Engineer: The starting design is a nanobody against subunit B of the aspartyl/glutamyl-tRNA(Asn/Gln) amidotransferase from a Bacillota bacterium.

Target: MLSEGGNPKDIASKLGYALINDDSEIVKFVNEVLDANPQSIVDFKGGKDRAFGFLVGQVMKASHGKVNPALTSKILMEELKRR

Starting design: QVQLQESGGGLVQAGGSLRLSCAASGRTDGLFSMGWFRQAPGKEREFVAAIILAIGKTYDADSVKGRFAISRDNAKNTVYLQMNSLKPEDTAVYYCAATEDYKVVREPEEADYWGQGTQVTVSS

Co-folded model of the target and the binder:
């Protein structure tokens, strides 16, 4: 799924579901994850190199793998800046 | 699968500069992080630098901080290592690495893909 050569929508259709690419829905997942993981926010701002990937992984888990990882990473970074 | 191809290595005098490139091809849209490792003769492969592709955040080994800079061009699926103020101890084979896991490719065991390596030799 994540490593197919096509766009994410085509990959998800072949696997029987659609990826979420709507920013407002991804923002909701991102903020739920950030609210639940305050120490990971501290770790990220302190420069710990595993904090960002952990948070992305938590968003993927919360969305059951349906959010676009690259878009999620961008939105997560923007939401982290606001905190 | 993903293939990584390094280029830009060579012989350079101490104090000089080189720019390495690593082009990724194949199914690259799943990659999360790319990075550079190096291996001098008789030594273990060691971390040099890494980047989170989607957001451009970088991480550097202490030994190269301020001298080396990793960057990316996502349109070309390529990462670069700009190496300045080169020292003889920077002499090594430089390997590109990439991972699909949601982590910085910081340890050799974390890489899903490796390039073939490019030799950098720094003479005094």
């Amino acid at each position: 799924m994540l490593s197919e050569g096509g766009n994410p929508k085509d990959i998800a259709s072949k696997l029987g579901y659609a990826l979420i690419n709507d920013d407002s829905e991804i923002v909701k997942f991102v903020n739920e994850v950030l609210d639940a993981n305050p120490q990971s926010i501290v770790d990220f701002k302190g420069g710990k190199d595993r904090a960002f990937g952990f948070l992305v992984g938590q968003v993927m888990k919360a969305s059951h793998g349906k959010v676009n990882p690259a878009l999620t990473s961008k939105i997560l970074m923007e939401e982290l800046k606001r905190r | 699968q993903v293939q990584l191809q390094e280029s830009g290595g060579g012989l350079v005098q101490a104090g000089g500069s080189l720019r390495l490139s690593c082009a990724a091809s194949g199914r690259t849209d799943g990659l999360f992080s790319m990075g550079w490792f190096r291996q001098a003769p008789g030594k273990e492969r060691e971390f040099v630098a890494a980047i989170i592709l989607a957001i451009g955040k970088t991480y550097d080994a202490d030994s190269v901080k301020g001298r080396f800079a990793i960057s990316r061009d996502n349109a070309k699926n390529t990462v670069y290592l700009q190496m300045n103020s080169l020292k003889p101890e920077d002499t090594a084979v430089y390997y590109c690495a990439a991972t699909e896991d949601y982590k910085v490719v910081r340890e050799p065991e974390e890489a899903d893909y490796w390039g073939q390596g490019t030799q950098v030799t720094v003479s005094s």

How does it sit?

Analyst: All structures and effects here are computed by comparing predicted complexes, not measured. Numbering is sequential along each chain, without an antibody scheme.

The nanobody covers a mostly helical patch. F32 in CDR1 and Y102 in CDR3 lie over the target's G53 and V56. CDR2 meets the target's F44, F52, A70, S73, K74 and M77, while the binder's Y59 and V104 rest against the target's loop residue D49. The binder's R106 and E110 form salt bridges with D49 and R50, respectively.

Engineer: The binder's D29, in CDR1, has no stable contact. How would you describe the impact of D29K?

Analyst: Strongly negative, most likely. The prediction no longer settles on a binding pose. The charge is reversed, but the contacts don't explain the loss.

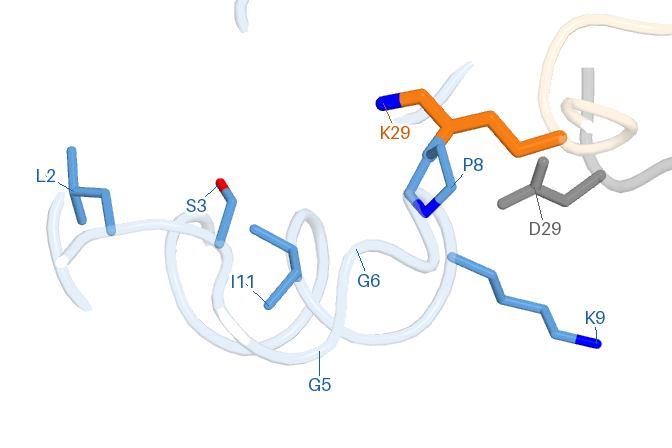
D29K near the target's P8 and K9, with the old side chain gray, the new one orange and target residues blue. Only one of the repeated predictions is pictured each time, with dashes for its possible hydrogen bonds; only those that persist from model to model count as bonds in the text.

Engineer: K103 in CDR3 only grazes the target's R50 and G53. Is K103V tighter, looser or the same?

Analyst: Tighter, by prediction, and it becomes the baseline. V103 makes no lasting contact, and the binder's Y102 loses the target's P69. Removing a positive charge near R50 may explain the gain.

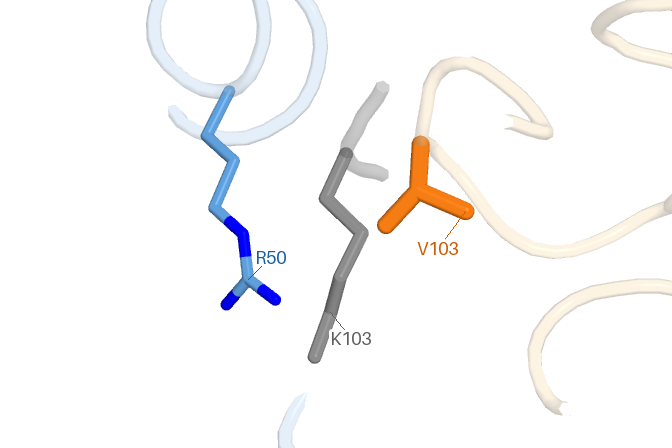
K103V beside the target's R50.

Engineer: K57 in CDR2 leans on the target's F44. Does K57L favour or disfavour the complex?

Analyst: It is predicted to disfavour it, so the baseline stays. The pose changes and leucine meets the target's F52 instead, perhaps a poorer fit overall.

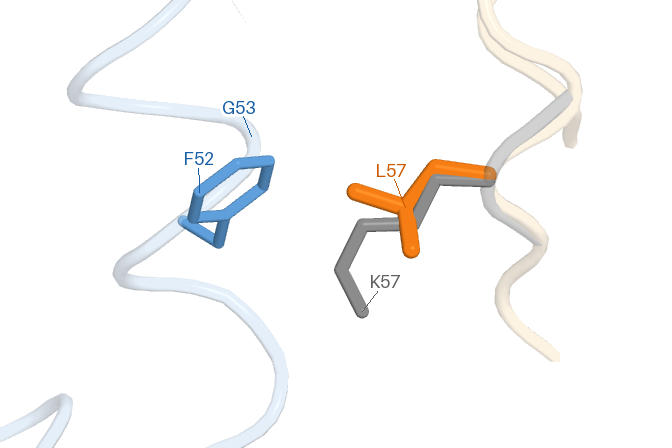
K57L with the target's F52 and G53, the old binder laid onto the new pose.

Engineer: E100 in CDR3 has no steady partner on the target. Is E100Q predicted to bind more strongly?

Analyst: No, more weakly. Glutamine finds no partner either, and the binder's F32 loses the target's V56. The glutamate may help position the loops indirectly.

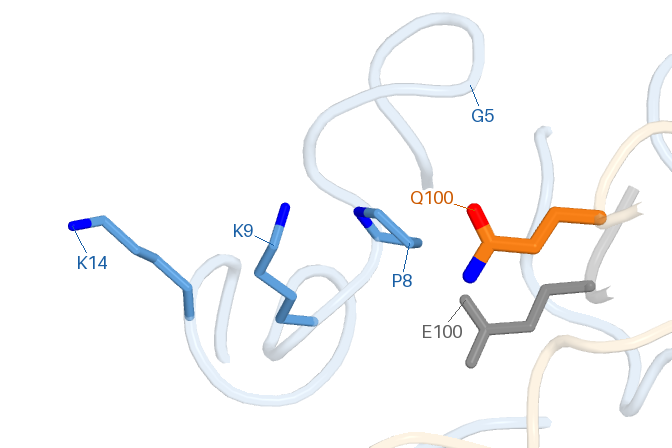
E100Q with the target's P8, K9 and K14.

Engineer: Its neighbour D101 also lacks a stable contact. Should D101Y go into affinity maturation?

Analyst: No, it is predicted to undermine binding badly, leaving no reliable pose. A bulky ring might disturb CDR3, though the contacts offer no explanation.

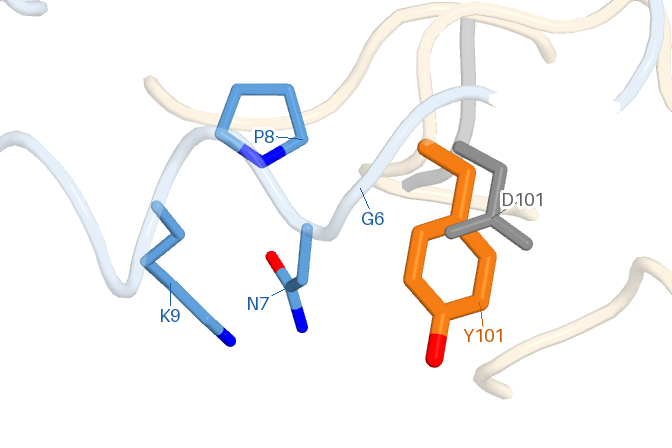
D101Y with the target's N7, P8 and K9.

Engineer: Y59 in CDR2 rests against the target's D49. Does Y59D push affinity up or down?

Analyst: Far down, in the prediction. The new aspartate sits near D49, and the binder's R106 comes close to the target's R50. Both pairings probably repel, outweighing a new salt bridge from the binder's K57 to D49.

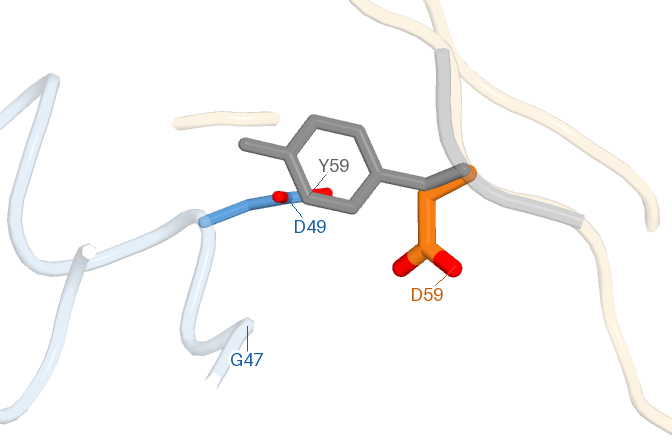
Y59D beside the target's G47 and D49.

Engineer: Y102 now covers the target's G53, V56, G57 and M60. What impact does Y102S have?

Analyst: A very negative one is predicted, with no dependable pose. Glycines leave room on a helix for a broad ring to lie flat, and serine probably cannot cover that surface.

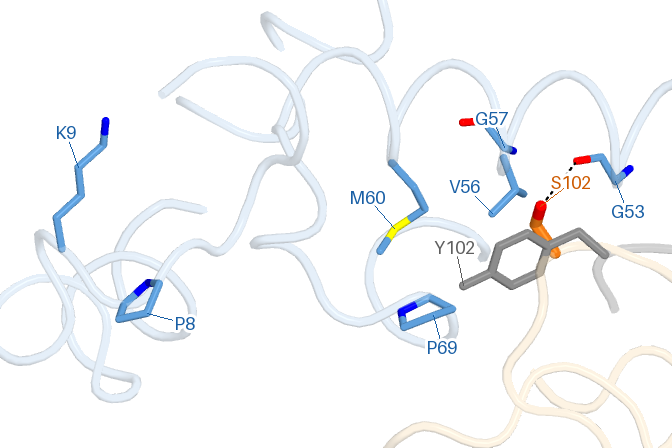
Y102S with the target's G53, V56, G57 and M60.

Engineer: I55 in CDR2 nestles among the target's F52, S73, K74 and M77. Your verdict on I55V?

Analyst: Tighter, as modelled, so it joins K103V in the baseline. Valine keeps the same partners with one carbon fewer, suggesting that the smaller branched side chain fits more comfortably.

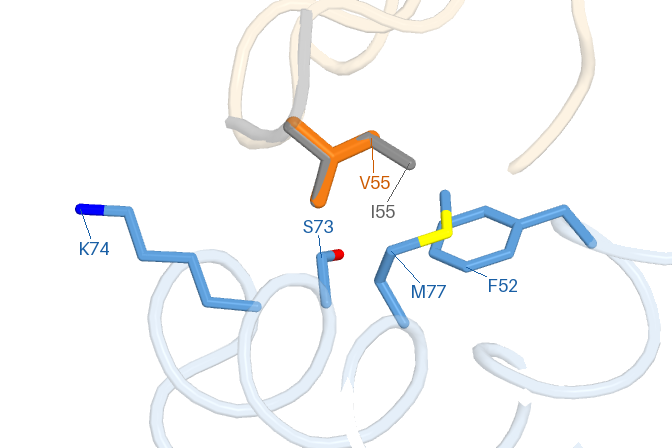
I55V among the target's F52, S73, K74 and M77.

Engineer: The binder's F32 lies against the target's F52, G53 and V56. Is complex formation favoured by F32D?

Analyst: It is heavily disfavoured in the prediction, and no clear pose emerges. Aspartate removes the ring and brings a charge to a nonpolar patch, both plausibly costly.

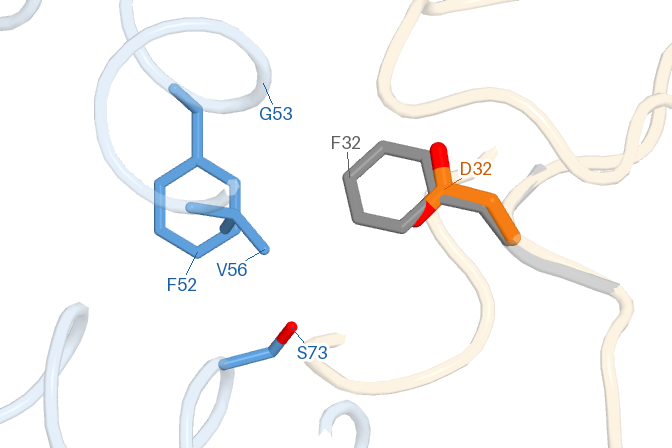
F32D with the target's F52, G53 and V56, the variant laid onto the earlier pose.

Engineer: R27 in CDR1 holds no steady contact. Is R27N predicted to bind more strongly?

Analyst: No, it appears comparable, and the baseline keeps arginine. Asparagine makes no stable contact either, consistent with a position outside the interface.

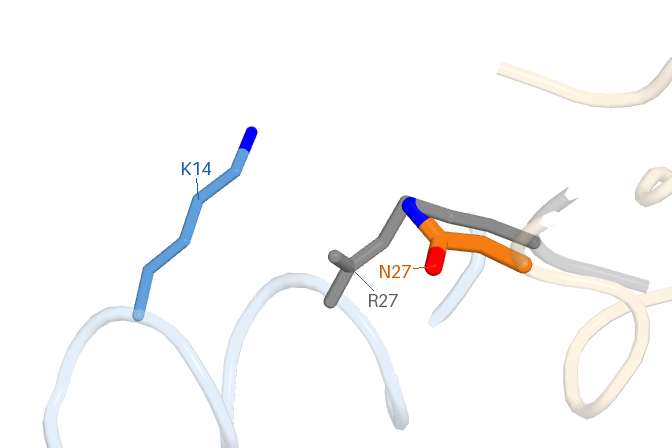
R27N with the target's K14.

Engineer: Back to the binder's F32, on the target's F52, G53 and V56. Should F32V go forward?

Analyst: No, predicted binding suffers greatly and the pose becomes uncertain. Valine is nonpolar but probably too short to span the patch.

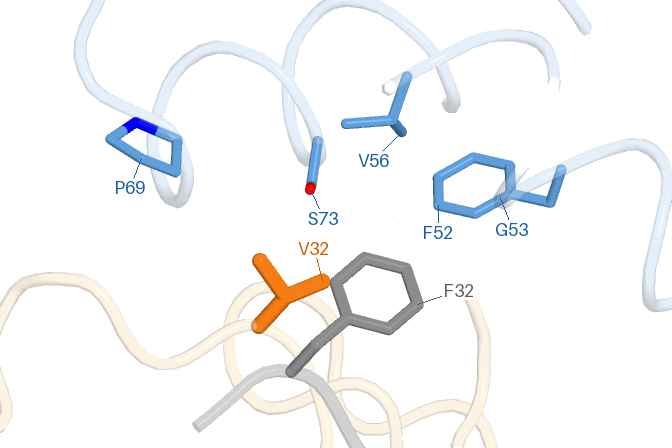
F32V with the target's F52, G53 and V56.

Engineer: At the binder's Y59, against the target's D49, does Y59F move affinity up or down?

Analyst: Down, by prediction. The ring still touches D49, so the missing hydroxyl seems to matter, perhaps because it suits these polar surroundings.

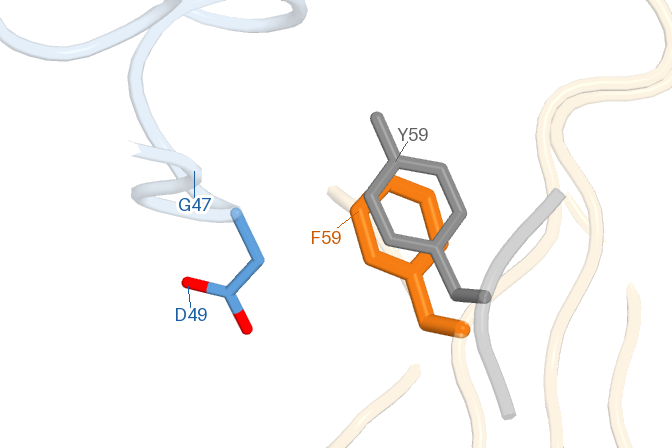
Y59F beside the target's G47 and D49.

Engineer: How would you describe F32M, replacing the binder's ring on the target's F52, G53 and V56?

Analyst: Very negative, most likely, with no trustworthy pose. Methionine is long and hydrophobic, so the patch seems to need a flat, rigid shape too.

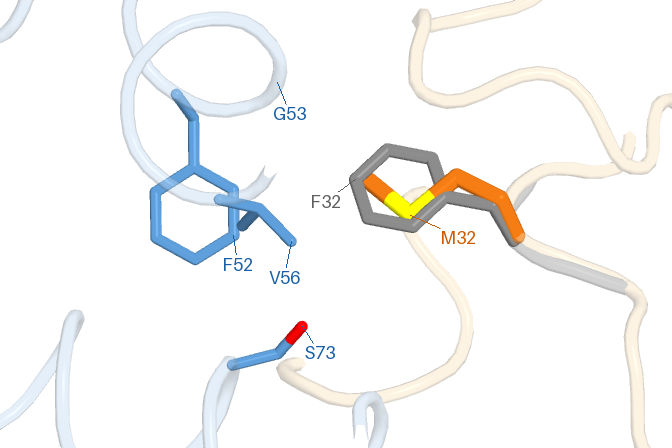
F32M with the target's F52, G53 and V56, the variant laid onto the earlier pose.

Engineer: The binder's E100 still has no stable contact. Is E100G tighter, looser or the same?

Analyst: Much looser, as computed. Glycine makes no contact either, so the cause is unclear. Both mutations here remove a charge, and glycine may also make CDR3 floppier.

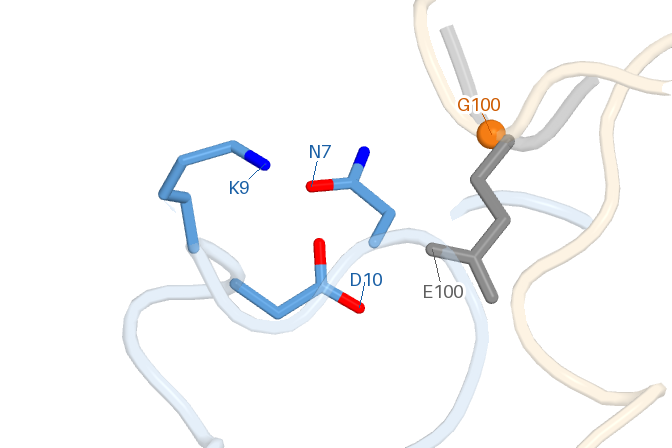
E100G with the target's N7, K9 and D10.

Engineer: The binder's K57 now touches both F44 and M77 on the target. Does K57V favour the complex?

Analyst: It is predicted to disfavour it sharply. Valine loses F44 and only brushes M77, probably for lack of reach.

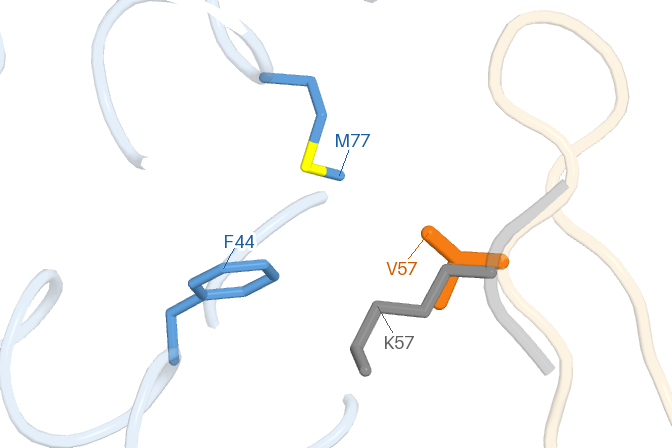
K57V with the target's F44 and M77.

Engineer: From that same lysine on the target's F44 and M77, is K57L predicted to bind more strongly on this baseline?

Analyst: Yes, and it is carried forward. Leucine keeps both contacts, plausibly offering enough reach without a charge. The earlier K57L design differs only in having isoleucine at binder position 55, so the benefit appears to depend on I55V.

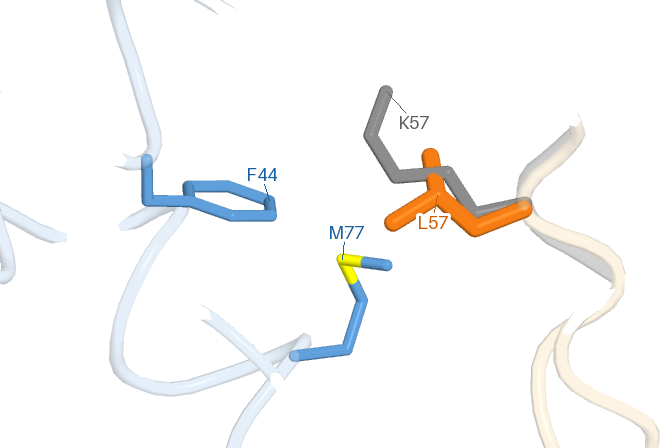
K57L with the target's F44 and M77.

Engineer: Should F32R, at the binder's contact with the target's F52, G53 and V56, go into maturation?

Analyst: No, it is expected to damage binding severely, and no convincing pose remains. Arginine has size, but its flexible, charged side chain seems a poor substitute for the ring.

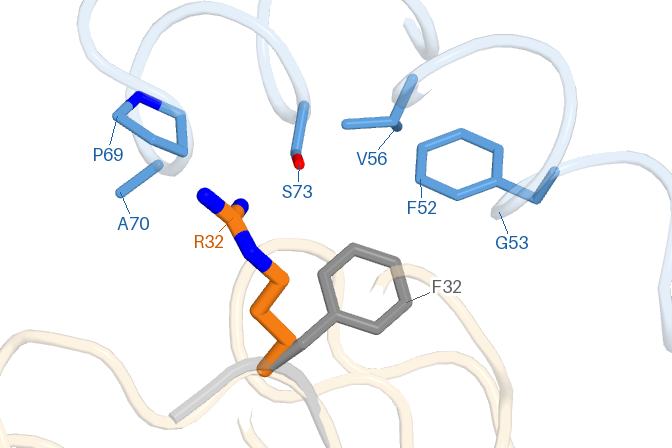
F32R with the target's F52, G53 and V56, the variant laid onto the earlier pose.

Engineer: What about Y59E, where the binder's tyrosine meets the target's D49? Up or down?

Analyst: Steeply down, in the prediction. The pose shifts and glutamate lies against the target's R50. As with aspartate, losing the ring and adding an acid near D49 is the likely problem.

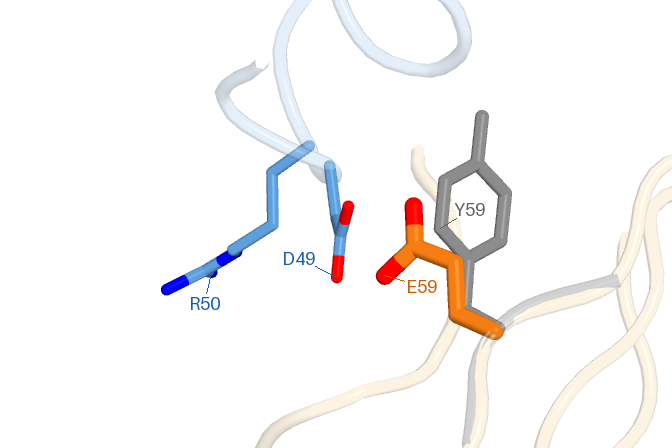
Y59E with the target's D49 and R50, the old binder laid onto the new pose.

Engineer: The binder's Y102 spans the target's G53, V56, G57 and M60. What is the impact of Y102H?

Analyst: Strongly negative, most likely, with no settled pose. Histidine keeps a ring, but is perhaps too small and polar for this surface.

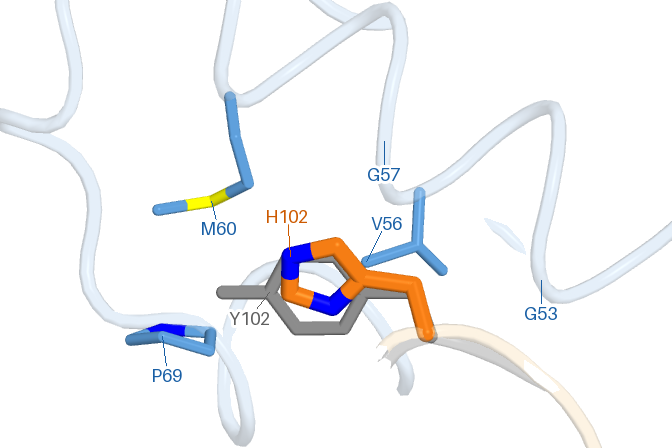
Y102H with the target's G53, V56, G57 and M60, the variant laid onto the earlier pose.

Engineer: Which design comes out best?

Analyst: I55V+K57L+K103V, which has a confidently modelled interface and is predicted to bind far better than the start.

Final design: QVQLQESGGGLVQAGGSLRLSCAASGRTDGLFSMGWFRQAPGKEREFVAAIILAVGLTYDADSVKGRFAISRDNAKNTVYLQMNSLKPEDTAVYYCAATEDYVVVREPEEADYWGQGTQVTVSS

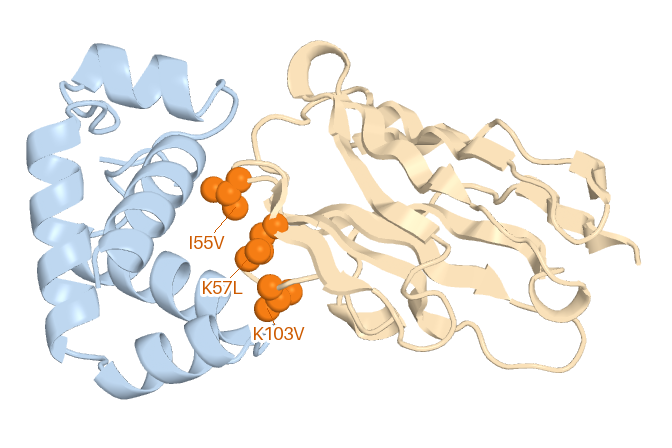
The final complex, with the target pale blue, the binder pale orange and the mutated side chains as orange spheres.

Engineer: So what does this target want from a binder?

Analyst: The predictions favour large aromatics over the target's helix around G53 and V56: phenylalanine at binder position 32 and tyrosine at 102. Every replacement tried there loses a reliable pose.

In CDR2, they favour valine at 55, against the target's F52, S73, K74 and M77, and with it leucine at 57, reaching F44 and M77. Beside the target's D49, they prefer tyrosine at binder position 59, hydroxyl included. The binder's R106 and E110 retain their salt bridges to D49 and R50, though neither is tested by mutation. Valine beats lysine at binder position 103, near the target's R50.

They argue against acids at binder position 59, valine at 57, and casual changes to the binder's D29, E100 and D101, which seem to matter despite having no steady contact with the target.